Researcher: The nanobody covers a patch of helices and loops on its target, a Roseobacteraceae response regulator receiver domain-containing protein. Numbering runs sequentially along each chain.

Target: MNGKKAFSSRMKVLVVESNQPLAGIWQKHLERHGVEVVLASGYDDATDNLREADFNVLILDAALEDGSALSVADFASYRRPECDVIFVSKNSFFSDGSIFKLCANARAHVSSATKPEDLATMVLHYGQRNS

Starting binder: QVQLQESGGGLVQAGGSLRLSCAASGRINSNSALAWFRQTPGKEREFVAAIFLFNGRTLYADSVKGRLTISRGNAKNTVSLQMNVLKPDDTAVYYCAAIVETRDGISDYWGQGTQVTVSS

In silico complex, binder last:
């Protein structure tokens, strides 16, 4: 219904999340909006994807099983500086916003309790900015 | 679980130099960052510099570029902040921080701080 604007046919999102059922839920909500979604579960497949393609948005779980969230974010800021990063976590939000100083392309930090449709809406917002 | 100890603060005249050190102990993995922040009374804590442990990449606040340099020491999990051409505006308590990924996300640990005072 609303996908004919450029972002639905051209928006590509990388989801880096160790919890595959959760990643699948986010994927479904994004795909309803015409977003192309790629899933990765840790450092190796996330960085392989970032080397191979451009992404408008990276959804990054700050608590990956392999402990790689900071290293994925740093790689993305260097290799894909136009890719906006949204962190998802239960906590770890710095009270003074320190994460945004360490990751130049970080745009938001949201709770893992955020409803999947609300997360999808946020992704559409950042993806429409066209760098 | 992570402990940080700063050293090297003190009184210095404007235009002078100072070197701060920080030793971090405890469970710090290679995906962590070590950083310096500073704070003056009544103001928000300000980012100064960071270094990522896994690749040695450094970041600086614009206000300190070219004057302050973060580097790793020879000892494991030790960092230094070389401070040159100091200005009265650099007067602050300098905090060492460790930014560490945990099972719940990214967490930070802080030292107690070391005072740097730059006289005009």
């Amino acid at each position: 219904m609303n996908g004919k604007k450029a972002f639905s046919s051209r928006m590509k999102v990388l989801v880096v999340e160790s919890n595959q059922p959760l990643a699948g839920i986010w994927q479904k909500h994004l795909e309803r909006h015409g977003v192309e979604v790629v899933l990765a579960s840790g450092y190796d497949d996330a960085t392989d994807n970032l080397r191979e393609a451009d992404f408008n948005v990276l959804i990054l779980d700050a608590a990956l099983e392999d402990g790689s969230a900071l290293s994925v974010a740093d790689f993305a800021s260097y290799r894909r500086p136009e890719c906006d990063v949204i962190f998802v976590s239960k906590n770890s939000f710095f009270s003074d916003g320190s994460i945004f100083k360490l990751c130049a392309n970080a745009r938001a930090h949201v709770s893992s309790a955020t409803k999947p449709e609300d997360l999808a809406t946020m992704v559409l917002h950042y993806g429409q900015r066209n760098s | 679980q992570v402990q940080l100890q700063e050293s090297g603060g003190g009184l210095v005249q404007a235009g002078g130099s100072l070197r701060l050190s920080c030793a971090a102990s405890g469970r710090i993995n290679s995906n962590s960052a070590l950083a310096w922040f500073r704070q003056t009374p009544g103001k928000e804590r300000e980012f100064v510099a960071a270094i990522f442990l896994f690749n040695g990449r450094t970041l600086y606040a614009d206000s300190v570029k070219g004057r302050l340099t973060i580097s790793r020491g020879n000892a494991k999990n030790t960092v230094s902040l070389q401070m040159n051409v100091l200005k009265p505006d650099d007067t602050a308590v300098y905090y060492c921080a460790a930014i560490v990924e945990t099972r719940d996300g990214i967490s930070d640990y802080w030292g107690q701080g070391t005072q740097v005072t730059v006289s005009s």

Modeller: Every effect here rests on a computed assessment of the interface, so structures and outcomes alike are predicted, not measured.

Researcher: Binder Asn55 hydrogen-bonds to target Asp74, Glu101 to the backbone of target Leu64, Ser68 and Ala69, and Asp104 only grazes the surface. How does N55R/E101K/D104F affect the predicted favourability of binding?

Modeller: It falls sharply, and no reliable pose emerges. Losing those hydrogen bonds may contribute, but no substitution is isolated.

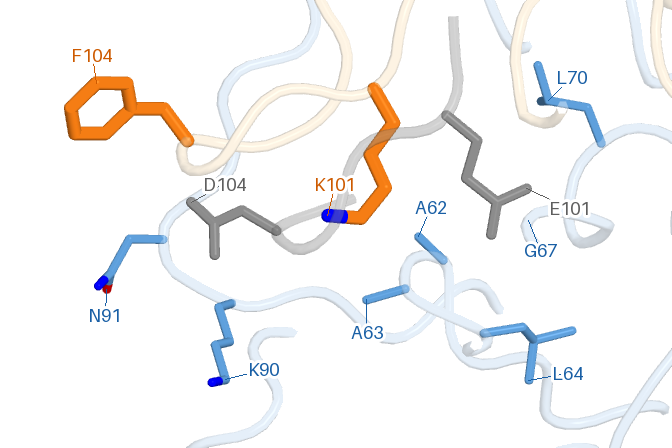
E101K and D104F near target Leu64, Gly67 and Asn91, with old side chains gray, new ones orange and target residues blue. Dashes in these pictures mark polar contacts in a single prediction; the text counts only contacts that most of the models share.

Researcher: Binder Ile106, in CDR3, nestles against target Ala62, Leu70, Phe87 and Phe94. Would I106W likely compromise the hold?

Modeller: Yes, likely. Tryptophan loses Phe87 and a backbone hydrogen bond to target Ser92, suggesting it is too bulky for this hydrophobic patch.

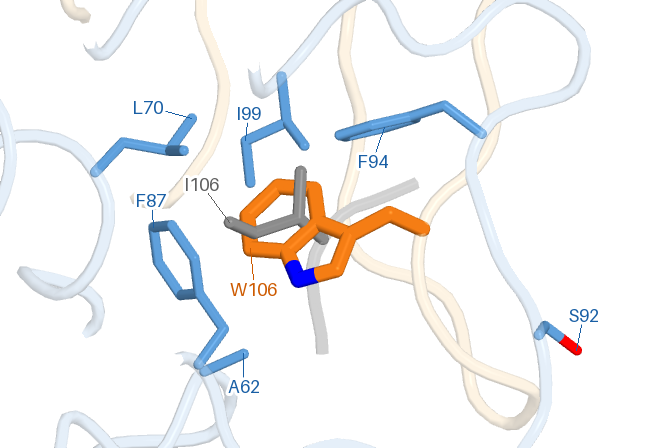
I106W among target Ala62, Leu70, Phe87 and Phe94.

Researcher: Binder Phe54 rests on target Ser71, while Asp104 and Asp108 make only glancing contact. What does F54W/D104N/D108Y do to modelled binding?

Modeller: It becomes much weaker, with no dependable pose to show which substitution is responsible.

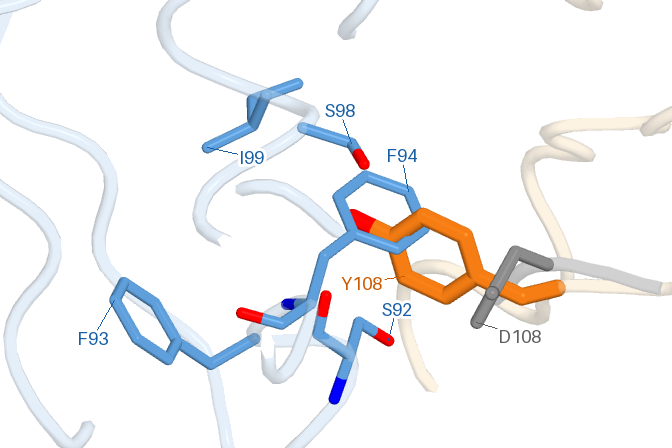
D108Y, laid onto the earlier pose, near target Phe93, Phe94 and Ser98.

Researcher: Binder Asn55 bonds to target Asp74, and Gly105 and Ser107 skim target Ser92. Is N55K/G105L/S107H predicted to bind more strongly or weakly than the incumbent, our best design so far?

Modeller: More weakly. Lys55 trades the Asp74 bond for contact with target Tyr43, Leu105 meets target Asn91, and His107 finds no steady partner. The lost bond is one possible cause.

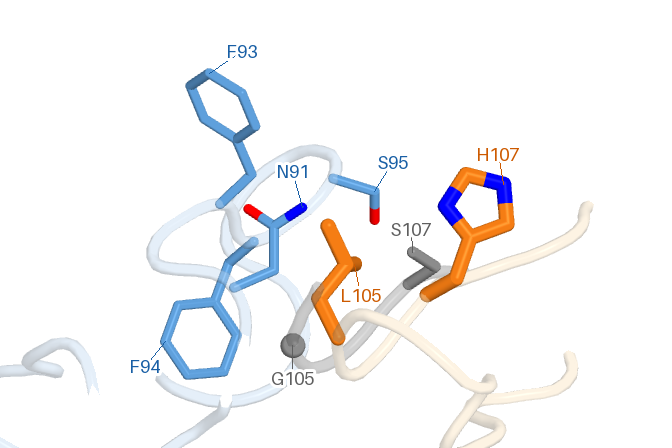
G105L and S107H near target Asn91 and Phe94, with the old binder laid onto the new pose.

Researcher: Binder Asp108 just brushes target Phe94. So if I introduce D108L alone, does predicted binding go down?

Modeller: Yes, steeply, and the binder can no longer be placed with confidence. That faint contact doesn't explain the drop.

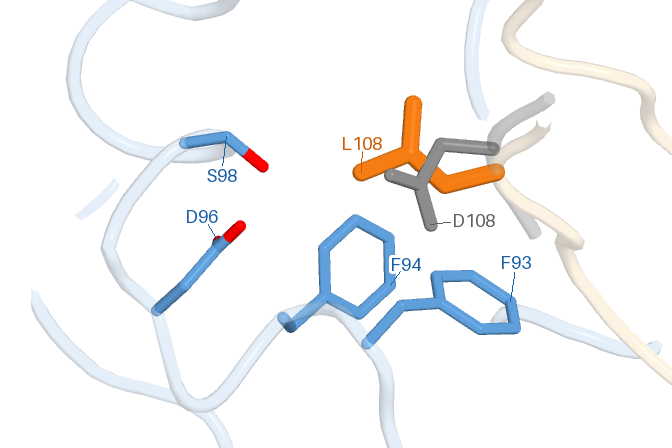
D108L near target Phe94, Asp96 and Ser98.

Researcher: I106T replaces the binder isoleucine lying against target Leu70, Phe87 and Phe94. Is it worth synthesizing for tighter binding?

Modeller: No, it is expected to bind far worse, and has no trustworthy pose. Threonine is probably too small and polar for those neighbours.

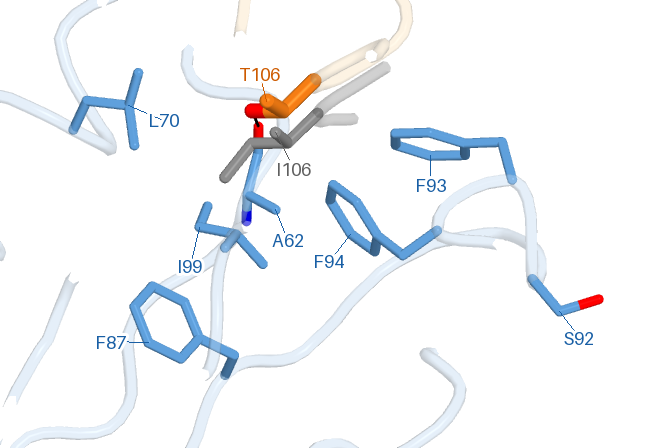
I106T among target Leu70, Phe87 and Phe94.

Researcher: In CDR1, binder Asn31 touches target Gly67 and hydrogen-bonds to its backbone. How does N31H affect the computed favourability of binding?

Modeller: It rises greatly, making this the incumbent. His31 lies against target Gly67, Ser68 and Ser71 and hydrogen-bonds to Ser71, while binder Arg57 gains target Tyr78. The ring plausibly suits these small residues by offering both a flat face and a polar nitrogen.

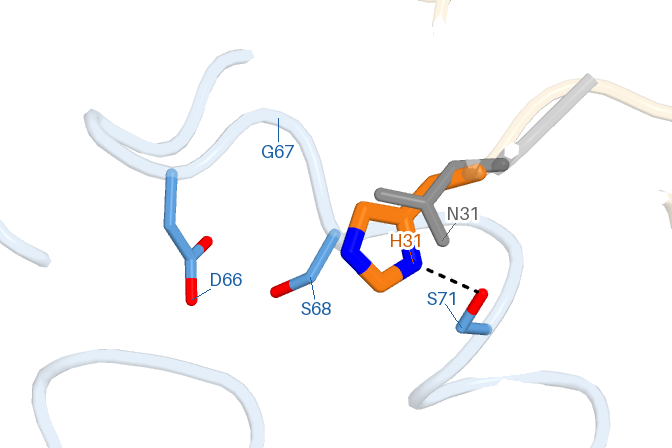
N31H beside target Gly67, Ser68 and Ser71.

Researcher: Binder His31 now bonds to target Ser71, Leu59 touches target Leu102, and Ile106 meets target Ala62, Phe87 and Phe94. Would H31Y/L59M/I106V likely compromise the hold?

Modeller: Yes, severely, by the prediction. Tyr31 reaches target Tyr43 but loses the Ser71 bond, Met59 keeps Leu102, and Val106 retains only Phe94. The lost bond and thinner packing could both matter.

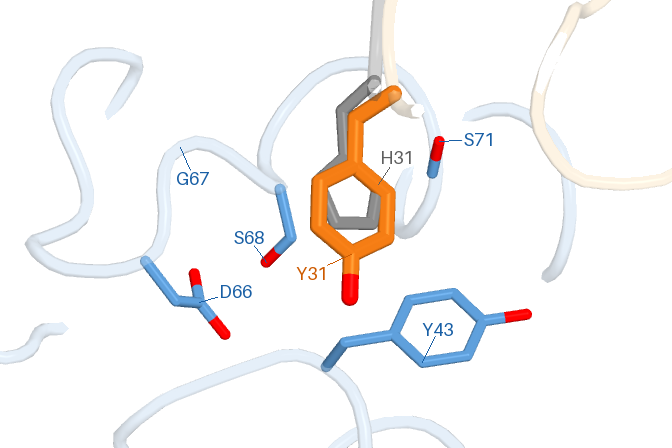
H31Y near target Tyr43, Gly67 and Ser71.

Researcher: Binder Ser107 grazes target Phe93. What consequence does S107D have?

Modeller: Essentially none for predicted binding, so it isn't kept. Asp107 merely skims target Ser95, suggesting a peripheral position.

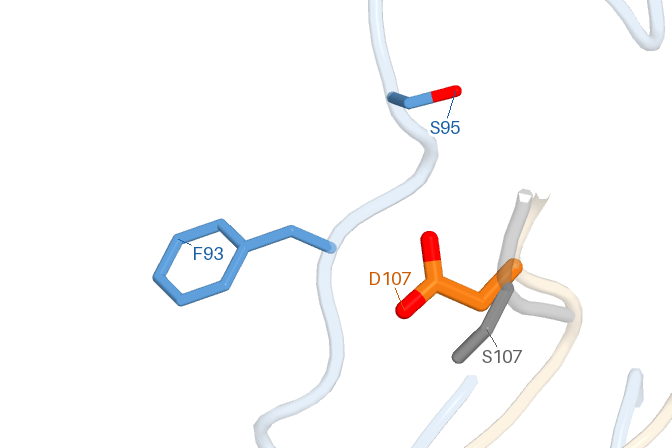
S107D near target Phe93 and Ser95.

Researcher: Binder Phe54 now touches target Tyr43, Gly56 has no steady partner, and Glu101 bonds to the backbone of target Leu64, Ser68 and Ala69. Is F54L/G56D/E101S stronger or weaker than the incumbent?

Modeller: Stronger, as modelled, and these substitutions carry forward. Leu54 keeps Tyr43, and Asp56 remains unengaged. Ser101 hydrogen-bonds to the backbone of target Gly67, Ala69 and Leu70, while binder Arg103 gains packing against target Glu65, and Ile106 against Ala69. The shorter serine may let CDR3 settle closer, though this step can't apportion credit.

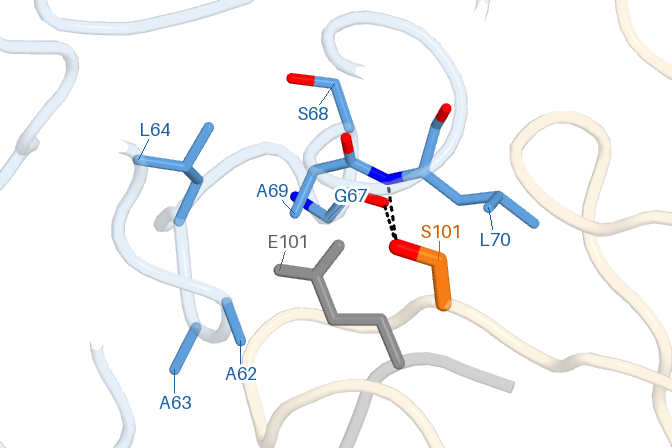
E101S beside target Gly67, Ala69 and Leu70.

Researcher: So if I introduce S101V, replacing the binder serine that bonds to that backbone, does predicted binding go down?

Modeller: Yes, it drops. Valine touches target Gly67 and Leu70 but has no hydroxyl to make those bonds, the likely cause. Binder Ile106 also loses target Ala69 and Leu70.

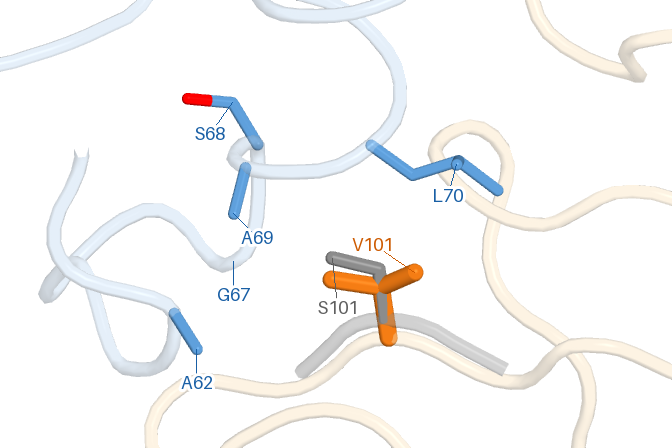
S101V beside target Gly67, Ala69 and Leu70.

Researcher: Binder His31 bonds to target Ser71, Arg103 forms a salt bridge with target Glu65, and Asp108 now hydrogen-bonds to target Ser95 and Ser98. Is H31N/R103K/D108F worth making for tighter binding?

Modeller: Probably not; computed binding looks unchanged, and the incumbent stays. Asn31 bonds to Ser71 and nearby target backbone, Lys103 loses the bridge, and Phe108 exchanges hydrogen bonds for packing against target Phe94, Ser98 and Ile99. Binder Glu44 gains a salt bridge with target Lys101. Gains and losses may cancel.

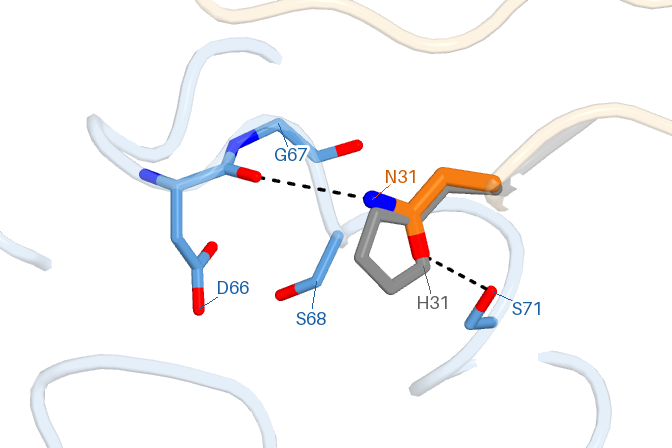
H31N beside target Asp66, Gly67 and Ser71.

Researcher: R103A removes the binder arginine paired with target Glu65. How is the predicted favourability of binding affected?

Modeller: Hardly at all, so arginine stays. Alanine still touches Glu65, and the salt bridge seems dispensable, perhaps because water competes for those charges.

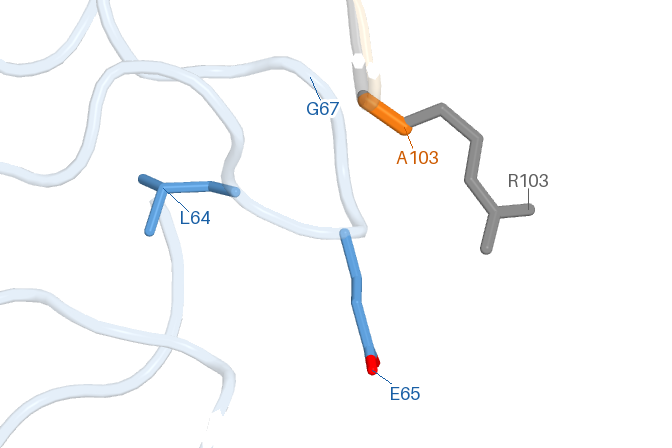
R103A near target Leu64 and Glu65.

Researcher: Binder Ile99 sits against target Leu70 and Leu102. Would I99M likely compromise the hold?

Modeller: Unlikely; the modelled hold stays about the same, and isoleucine remains. Methionine keeps only Leu102, but binder neighbours covering Leu70 may cushion the loss.

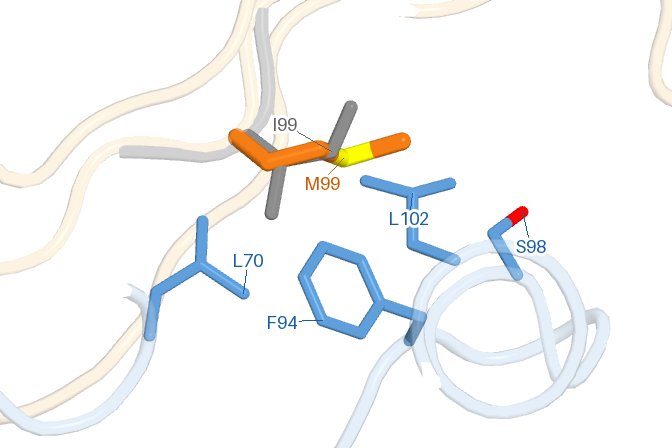
I99M near target Leu70 and Leu102.

Researcher: What does R103K alone do, given binder Arg103's bridge to target Glu65?

Modeller: Predicted binding is about unchanged, and the incumbent stands. Lysine touches Glu65 without bridging, again suggesting that the pairing adds little.

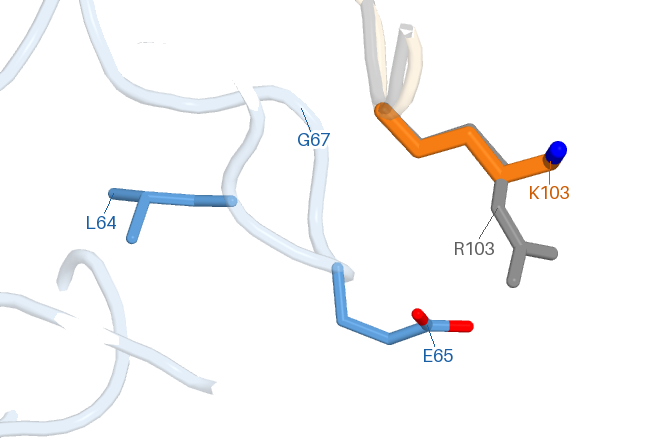
R103K near target Leu64 and Glu65.

Researcher: Binder His31 bonds to target Ser71, Ile106 contacts target Ala62, Ala69 and Leu70, and Asp108 bonds to target Ser95 and Ser98. Is H31Q/I106D/D108L stronger or weaker than the incumbent?

Modeller: Far weaker, in the prediction. Gln31 preserves the Ser71 bond, but Asp106 leaves its patch for target Phe93, and Leu108 loses its serine partners. Charge at a hydrophobic site is a plausible culprit, though D108L also did badly alone.

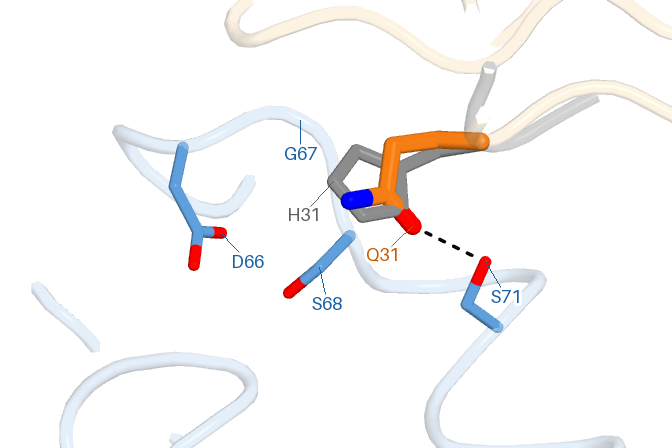
H31Q beside target Gly67, Ser68 and Ser71.

Researcher: Which design comes out best overall?

Modeller: The one carrying N31H/F54L/G56D/E101S, predicted to bind far better than the start, with a confidently modelled interface.

Final binder: QVQLQESGGGLVQAGGSLRLSCAASGRINSHSALAWFRQTPGKEREFVAAIFLLNDRTLYADSVKGRLTISRGNAKNTVSLQMNVLKPDDTAVYYCAAIVSTRDGISDYWGQGTQVTVSS

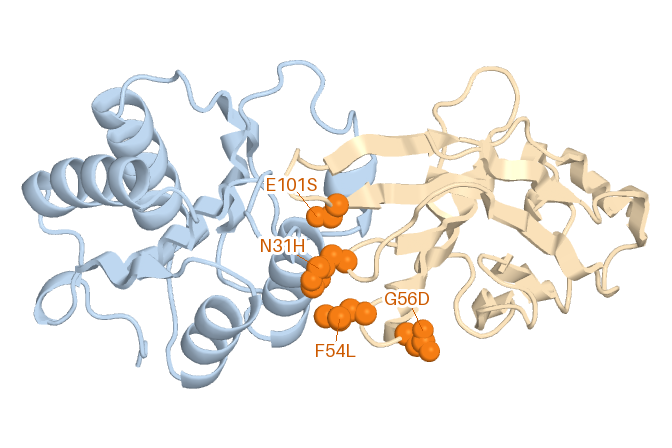
The final complex, with the target pale blue, the binder pale orange and side chains that differ from the start as orange spheres.

Researcher: What does this target want from a binder?

Modeller: The predictions favour a polar residue at binder position 31 that bonds to target Ser71, with histidine the clearest case. At 101 they favour serine bonding to target backbone, and at 106 isoleucine against the hydrophobic patch. Binder Phe37, Phe47, Phe52, Leu59 and Ile99 surround target Leu102, and Arg57 pairs with target Asp74, though most of these go untested. Binder positions 103 and 107 look tolerant. The predictions argue against valine at 101, leucine at 108, and bulkier, smaller or polar replacements at 106.